Researcher: This site on a gammaproteobacterial 5-carboxymethyl-2-hydroxymuconate isomerase is mostly helical, with acidic side chains beside hydrophobic ones. How does a nanobody cover the greasy surface while giving the carboxylates polar partners?

The target sequence is: MPHCVIEYSRPLELTVSPEDLMESVYLGAVSSELFEEAAIKVRAIPYDHYRVTAGIESGMRFIHVTARILSGRNREQKRLLSSGLLKCLERFSLENVSLTVEVVDMDREVYAKTVVL

The starting nanobody is: QVQLQESGGGLVQPGGSLRLSCAASGFTLSKYYMYWVRQAPEKGLEWVSTIMRITNIPYYKDSVKGRFTVSRDNAKNTLYLQMNSLKPEDAAQYYCAASKPPGGFGAGYRGQGTQVTVSS

Predicted complex (target, then binder):
Amino acid sequence: MPHCVIEYSRPLELTVSPEDLMESVYLGAVSSELFEEAAIKVRAIPYDHYRVTAGIESGMRFIHVTARILSGRNREQKRLLSSGLLKCLERFSLENVSLTVEVVDMDREVYAKTVVL
Amino acid sequence: QVQLQESGGGLVQPGGSLRLSCAASGFTLSKYYMYWVRQAPEKGLEWVSTIMRITNIPYYKDSVKGRFTVSRDNAKNTLYLQMNSLKPEDAAQYYCAASKPPGGFGAGYRGQGTQVTVSS
Repeated sequence: MPHCVIEYSRPLELTVSPEDLMESVYLGAVSSELFEEAAIKVRAIPYDHYRVTAGIESGMRFIHVTARILSGRNREQKRLLSSGLLKCLERFSLENVSLTVEVVDMDREVYAKTVVL
Repeated sequence: QVQLQESGGGLVQPGGSLRLSCAASGFTLSKYYMYWVRQAPEKGLEWVSTIMRITNIPYYKDSVKGRFTVSRDNAKNTLYLQMNSLKPEDAAQYYCAASKPPGGFGAGYRGQGTQVTVSS
């Protein structure tokens, strides 16, 4: 049940597809061995307006992944998850891009879900 | 009719090599996310390798990285897995799987598998 949200600069769509970004993040989550594969949820949203430090003239772009996971994992597990997700993004060999990953605990006691078919 | 046919399994000694093939029919392989997964006796399905649909970037489970190489030949509509330096823990039934975007190795088609046995 991890919720992986990919936020990225829209111009990146010229060099990498959002579906490949989502698949890469999905595989990063699978590789952590923390989750059932069917429970991994991924979505992506492009940004048209953004600023990344290196200055406007550099044209630096970004990809930021937030992995929202149920609480109870220890720091080592979370570091493994974030580093694994980052490695999967690095595989695209993109240039002039800021890649970041954060892991956020969701309170297990108040999380709710259902599936409507 | 969609079909995935794995081949190339067999018996090999530790340290040996095998090359698995997965021939796809009834769909265009390049339009799907393609996966290698495996299942050892009394264990669940384990992801092994994927090749990105558009960029052809390969991804591997950590335990096989550097030993296994996934590739595809779109003209032959075939996915490959070159397995080198095989270990006893690699012994399993190996399957190729295919899913339409947005992907997921459990969400689409899977072949009948090919057996890989590693023994001294």

Modeller: The structures and binding outcomes here are all computed, not measured. Numbering runs sequentially along each chain, without an antibody scheme. At the start, binder Y33, Y35 and R53 meet the target's acidic cluster of E19, D20 and E23, while binder W47, T50, Y59 and F105 cover the surface around target L27 and V30.

Researcher: What do Y33K and Y35H do together in CDR1?

Modeller: Predicted binding is far weaker than for the start. Binder Y33 hydrogen-bonds to target D20 and the backbone of E19 and D20, while binder Y35 bonds to target E23. The variant has no reliable pose, so potential charge attraction seems a poor replacement for these tyrosines.

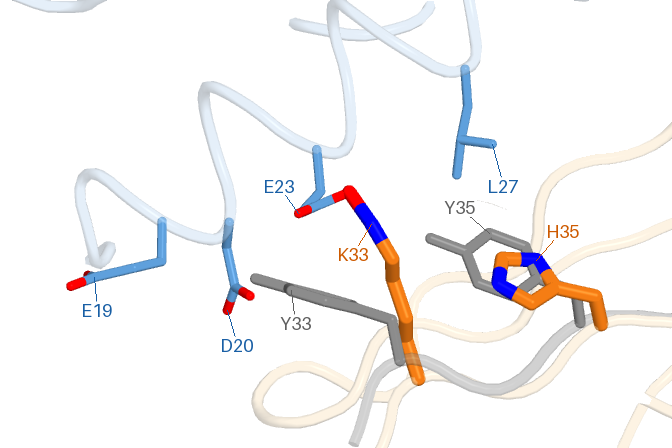
Y33K and Y35H are shown with target E19, D20, E23 and L27, with old side chains gray, new ones orange and target residues blue. These views use one predicted model apiece and draw its polar contacts as dashes; the discussion ignores those that don't recur across predictions.

Researcher: What about P101D with G103A in CDR3?

Modeller: This design has much weaker predicted binding. Binder P101 originally rests against target E19, while binder G103 has no consistent partner. Aspartate might repel the acidic cluster, but the new placement is uncertain and the alanine could also matter.

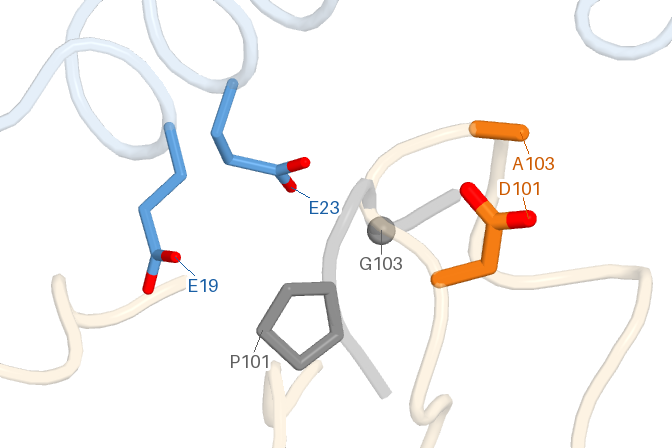
P101D and G103A are overlaid on the earlier design's pose, with target E19 and E23.

Researcher: And F105T alone, also in CDR3?

Modeller: Binding is predicted to be far weaker. The phenylalanine lies against target Y26, V30 and E37, and its backbone hydrogen-bonds to Y26. With threonine, no dependable pose emerges. A small, branched side chain probably cannot cover the surface that the ring does.

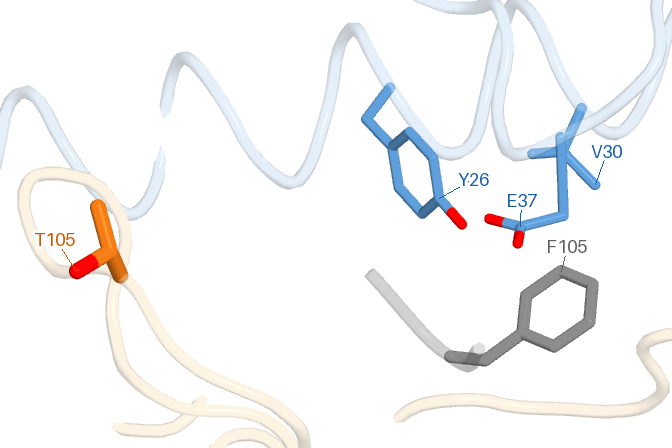
F105T is overlaid on the earlier design's pose, with target Y26, V30 and E37.

Researcher: How do R53H and I54K fare in CDR2?

Modeller: Predicted binding is stronger, making this the best design so far, and both substitutions carry forward. Binder R53's salt bridge to target E19 gives way to a histidine that only grazes D20. Position 54 stays at the fringe, near target S17 and D20, and binder M52 gains contact with target S24. Lysine may suit the acidic surroundings, but the contacts do not clearly explain the gain or assign it to either substitution.

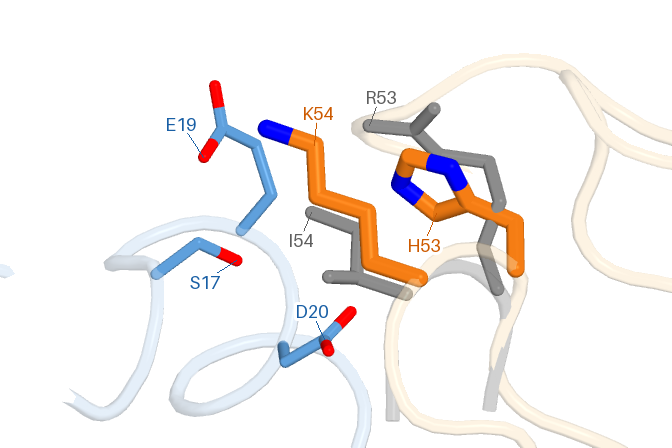
R53H and I54K are shown with target S17, E19 and D20.

Researcher: On that background, what do Y33N and Y35V give?

Modeller: Much weaker predicted binding. The tyrosines bond to the target's E19 backbone, D20 and E23, whereas the variant cannot be placed with confidence. Asparagine is shorter and valine has no polar side-chain group, so the pair probably cannot rebuild that network.

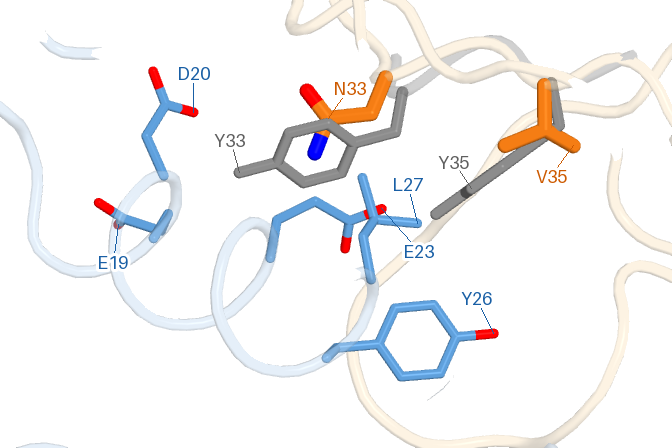
Y33N and Y35V are overlaid on the earlier design's pose, with target E19, D20, E23, Y26 and L27.

Researcher: What happens with P101K?

Modeller: Predicted binding is about the same, so proline stays. Lysine gives up the contact with target E19 and finds no lasting partner. Binder P102 now meets target E19, M22 and E23, while binder F105 loses its backbone bond to target Y26. These changes may roughly cancel.

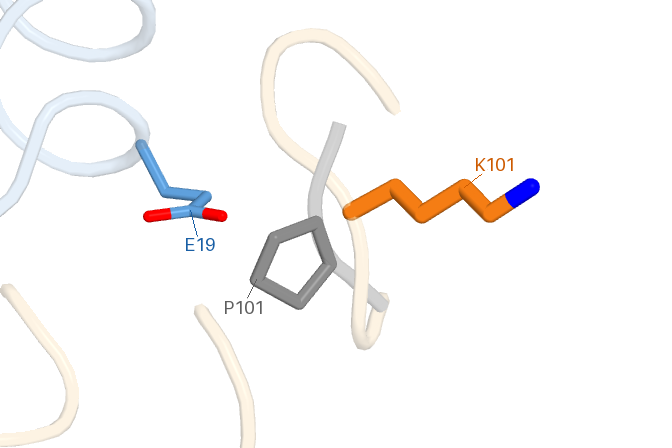
P101K is shown with target E19.

Researcher: How about M52L in CDR2 with G104S in CDR3?

Modeller: Together they make predicted binding far weaker. Binder M52 fits against target E23 and S24, and binder G104 skims target E23, Y26 and E37. The variant has no trustworthy pose. Leucine's branching or the loss of glycine's flexibility could be responsible.

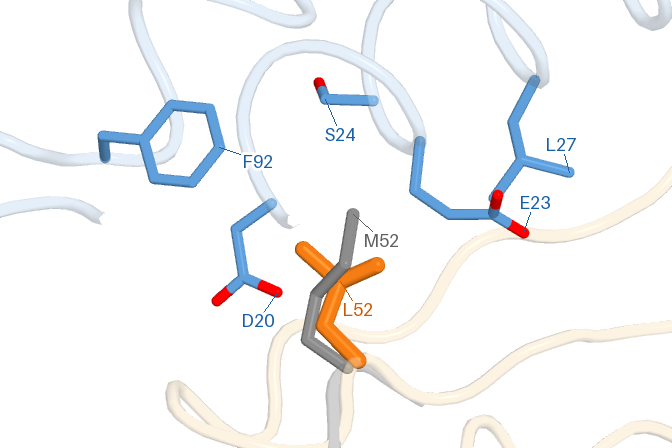
M52L is shown with target D20, E23, S24, L27 and F92.

Researcher: And G103I with G104R?

Modeller: Modelled binding is much weaker. Binder G103 has no regular contact, and G104 only brushes the target. Arginine might seem suited to nearby target E23 and E37, yet no convincing complex forms. Two bulky residues may crowd or reshape CDR3.

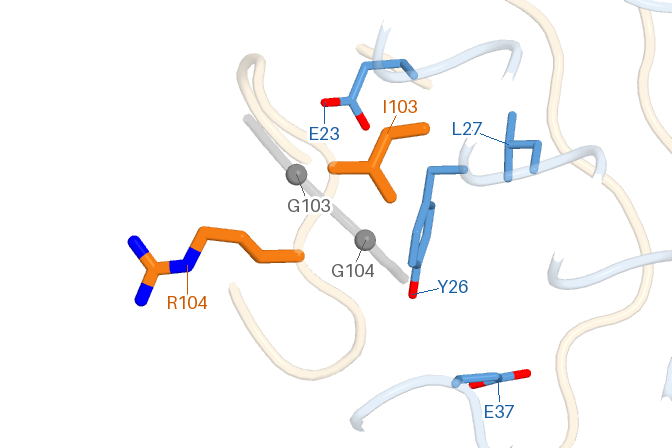
G103I and G104R are shown with target E23, Y26, L27 and E37.

Researcher: What does Y33F do by itself?

Modeller: It gives weaker predicted binding. Tyrosine bonds to target D20 and the E19 backbone and leans on E23, while phenylalanine holds no consistent contact. Only the hydroxyl is removed, which suggests that its hydrogen bonds help seat the ring among the acids.

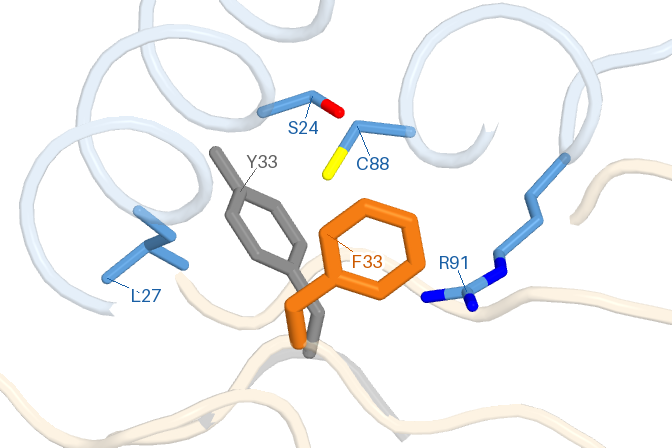
Y33F is shown with the old binder overlaid on the new pose, alongside target S24, L27, C88 and R91.

Researcher: What comes of M52N with G106H?

Modeller: Predicted binding becomes far weaker. Binder M52 contacts target E23 and S24, and binder G106, in CDR3, lightly touches target E37. The variant's position is unresolved. Asparagine may lack methionine's nonpolar reach, and histidine may not fit the loop.

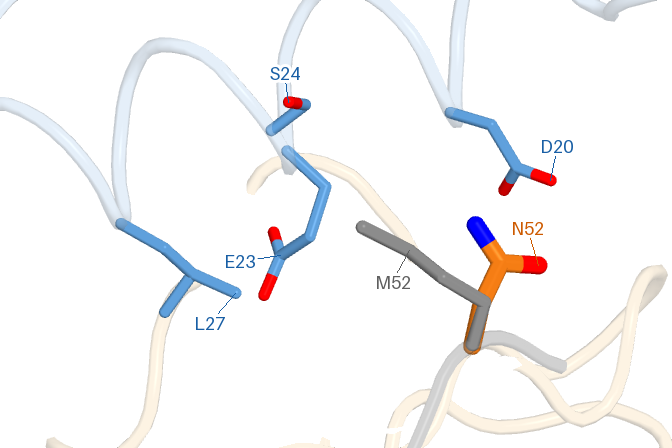
M52N is overlaid on the earlier design's pose, with target D20, E23, S24 and L27.

Researcher: Suppose Y33K is paired with Y59F in CDR2?

Modeller: Expected binding is much weaker. Binder Y59 hydrogen-bonds to target S24 and the C88 backbone, and also lies against L27 and R91. Phenylalanine lacks its hydroxyl, while lysine replaces the binder tyrosine serving the acidic cluster. No reliable pose results, and the cost of Y59F alone is unknown.

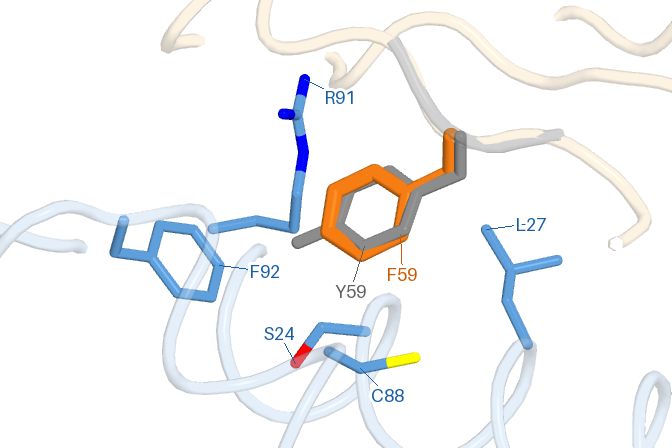
Y59F is shown with target S24, L27, C88, R91 and F92.

Researcher: What about T55D in CDR2 with G104L?

Modeller: That pair is predicted to bind far more weakly. Binder T55 sits at the edge of target D20, and binder G104 grazes target E23, Y26 and E37. Without a credible new pose, repulsion from aspartate and crowding by leucine remain only possibilities.

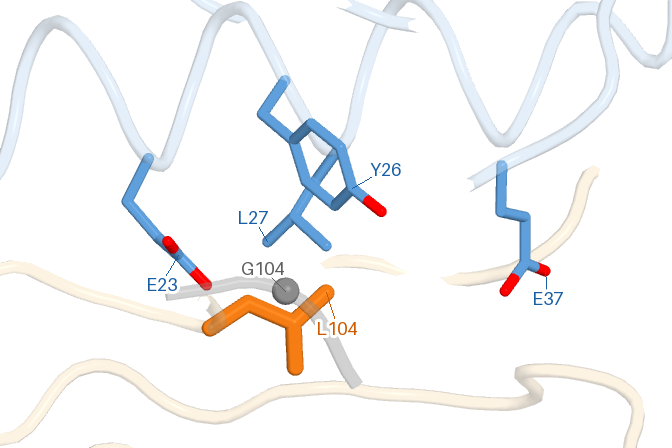
G104L is shown with target E23, Y26, L27 and E37.

Researcher: And Y33W with G106D?

Modeller: Far weaker binding is predicted. Tryptophan is aromatic but lacks tyrosine's hydroxyl for bonding to target D20 and the E19 backbone. Aspartate adds negative charge where glycine approaches target E37. Either could explain why this design finds no settled placement.

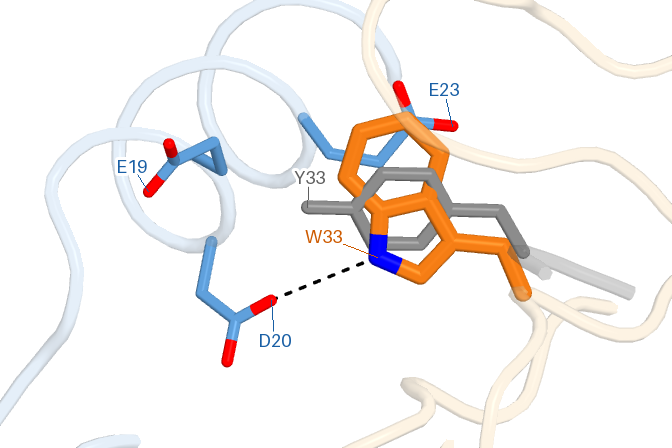
Y33W is shown with target E19, D20 and E23.

Researcher: How do K31N in CDR1 and P58N in CDR2 compare?

Modeller: They give stronger predicted binding, and both are kept in the new best design so far. Binder position 31 has no stable contact before or after, and position 58 retains its backbone bond to target R91. Elsewhere, binder M52 reaches target F92 and binder H53 hydrogen-bonds to target D20, while binder F105 loses target V30. Replacing proline may let CDR2 settle differently, but neither substitution is isolated.

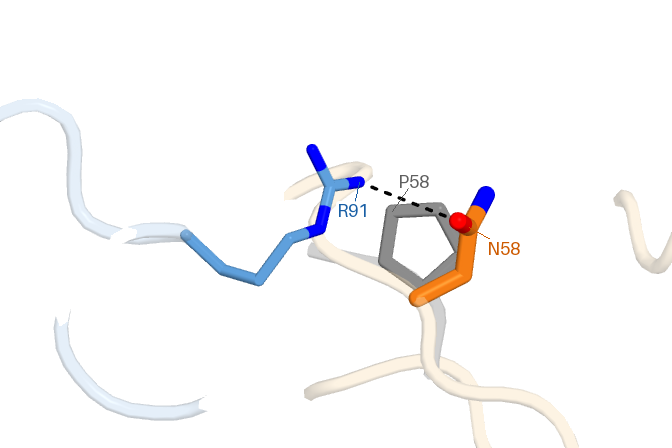
P58N is shown with target R91.

Researcher: From there, what does H53R do?

Modeller: Predicted binding is stronger, so arginine joins the best design so far. Histidine's hydrogen bond to target D20 becomes a salt bridge, with an added hydrogen bond to target S17. Binder F105 also regains target V30. Arginine's reach and charge probably suit this acidic edge, which cautions against crediting histidine for the earlier paired gain.

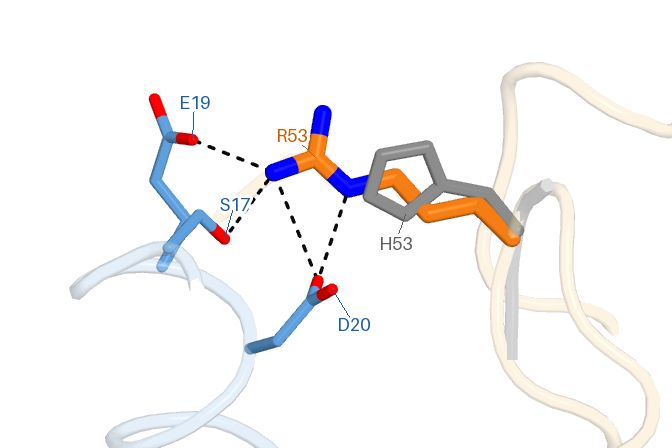
H53R is shown with target S17, E19 and D20.

Researcher: What about M52N by itself?

Modeller: It makes predicted binding far weaker and is not kept. Methionine here spans target D20, E23 and F92, while asparagine leaves the complex without a dependable pose. This substitution alone is enough for a large loss, probably because a short amide cannot fill the space of a long, flexible, nonpolar side chain.

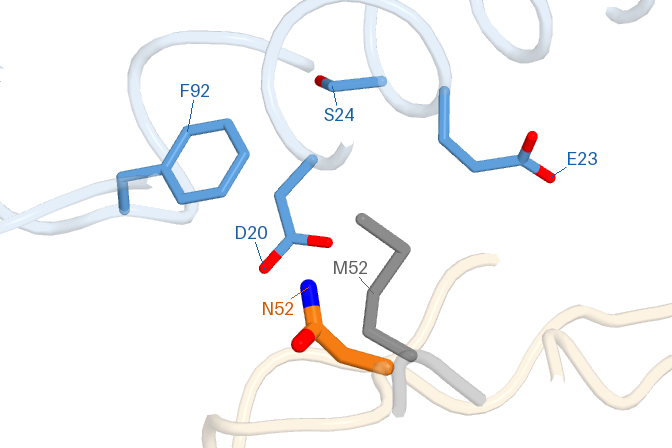
M52N is overlaid on the earlier design's pose, with target D20, E23, S24 and F92.

Researcher: Which design ranks best overall?

Modeller: The one carrying K31N, I54K and P58N, with position 53 back at its starting arginine. Its modelled interface is confident, and its predicted binding is far stronger than the start's.

Its sequence is: QVQLQESGGGLVQPGGSLRLSCAASGFTLSNYYMYWVRQAPEKGLEWVSTIMRKTNINYYKDSVKGRFTVSRDNAKNTLYLQMNSLKPEDAAQYYCAASKPPGGFGAGYRGQGTQVTVSS

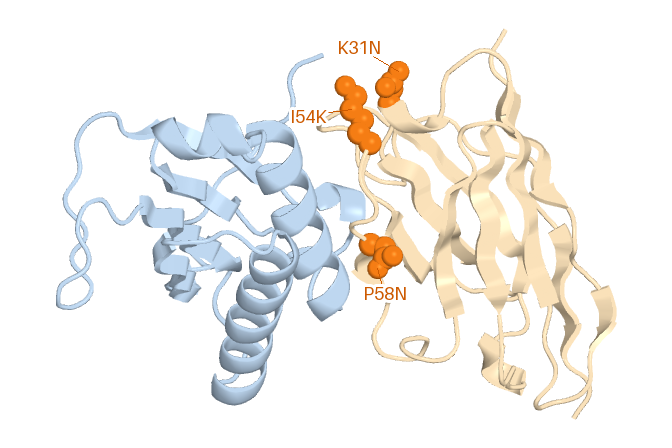
The whole final complex has the target in pale blue and the binder in pale orange, with side chains that differ from the start as orange spheres.

Researcher: What does this target want from a binder?

Modeller: At the acidic cluster, the predictions favor well-placed hydrogen-bond donors: binder Y33 for target D20 and the E19 backbone, binder Y35 for target E23, and binder R53 for target S17 and D20. They favor flexible, nonpolar methionine at binder position 52, linking that cluster to target F92, and an aromatic ring at binder position 105 against target V30 and E37. Single substitutions support the choices at 33, 52, 53 and 105.

Other preferences rest mainly on modelled contacts. Binder W47, T50 and Y59 cover target L27, with that tyrosine also bonding to target S24 and the C88 backbone. Binder I57 meets target F92, binder N58 hydrogen-bonds to target R91, and binder K61 pairs with target E33.

The predictions disfavor removing binder Y33's hydroxyl or putting short polar residues at 52 or 105. Designs that replace CDR3 glycines or add aspartate near the target's acids also fare poorly, though always as paired substitutions. Positive charge alone does not appear sufficient, and is most clearly favored where the side chain reaches a specific partner.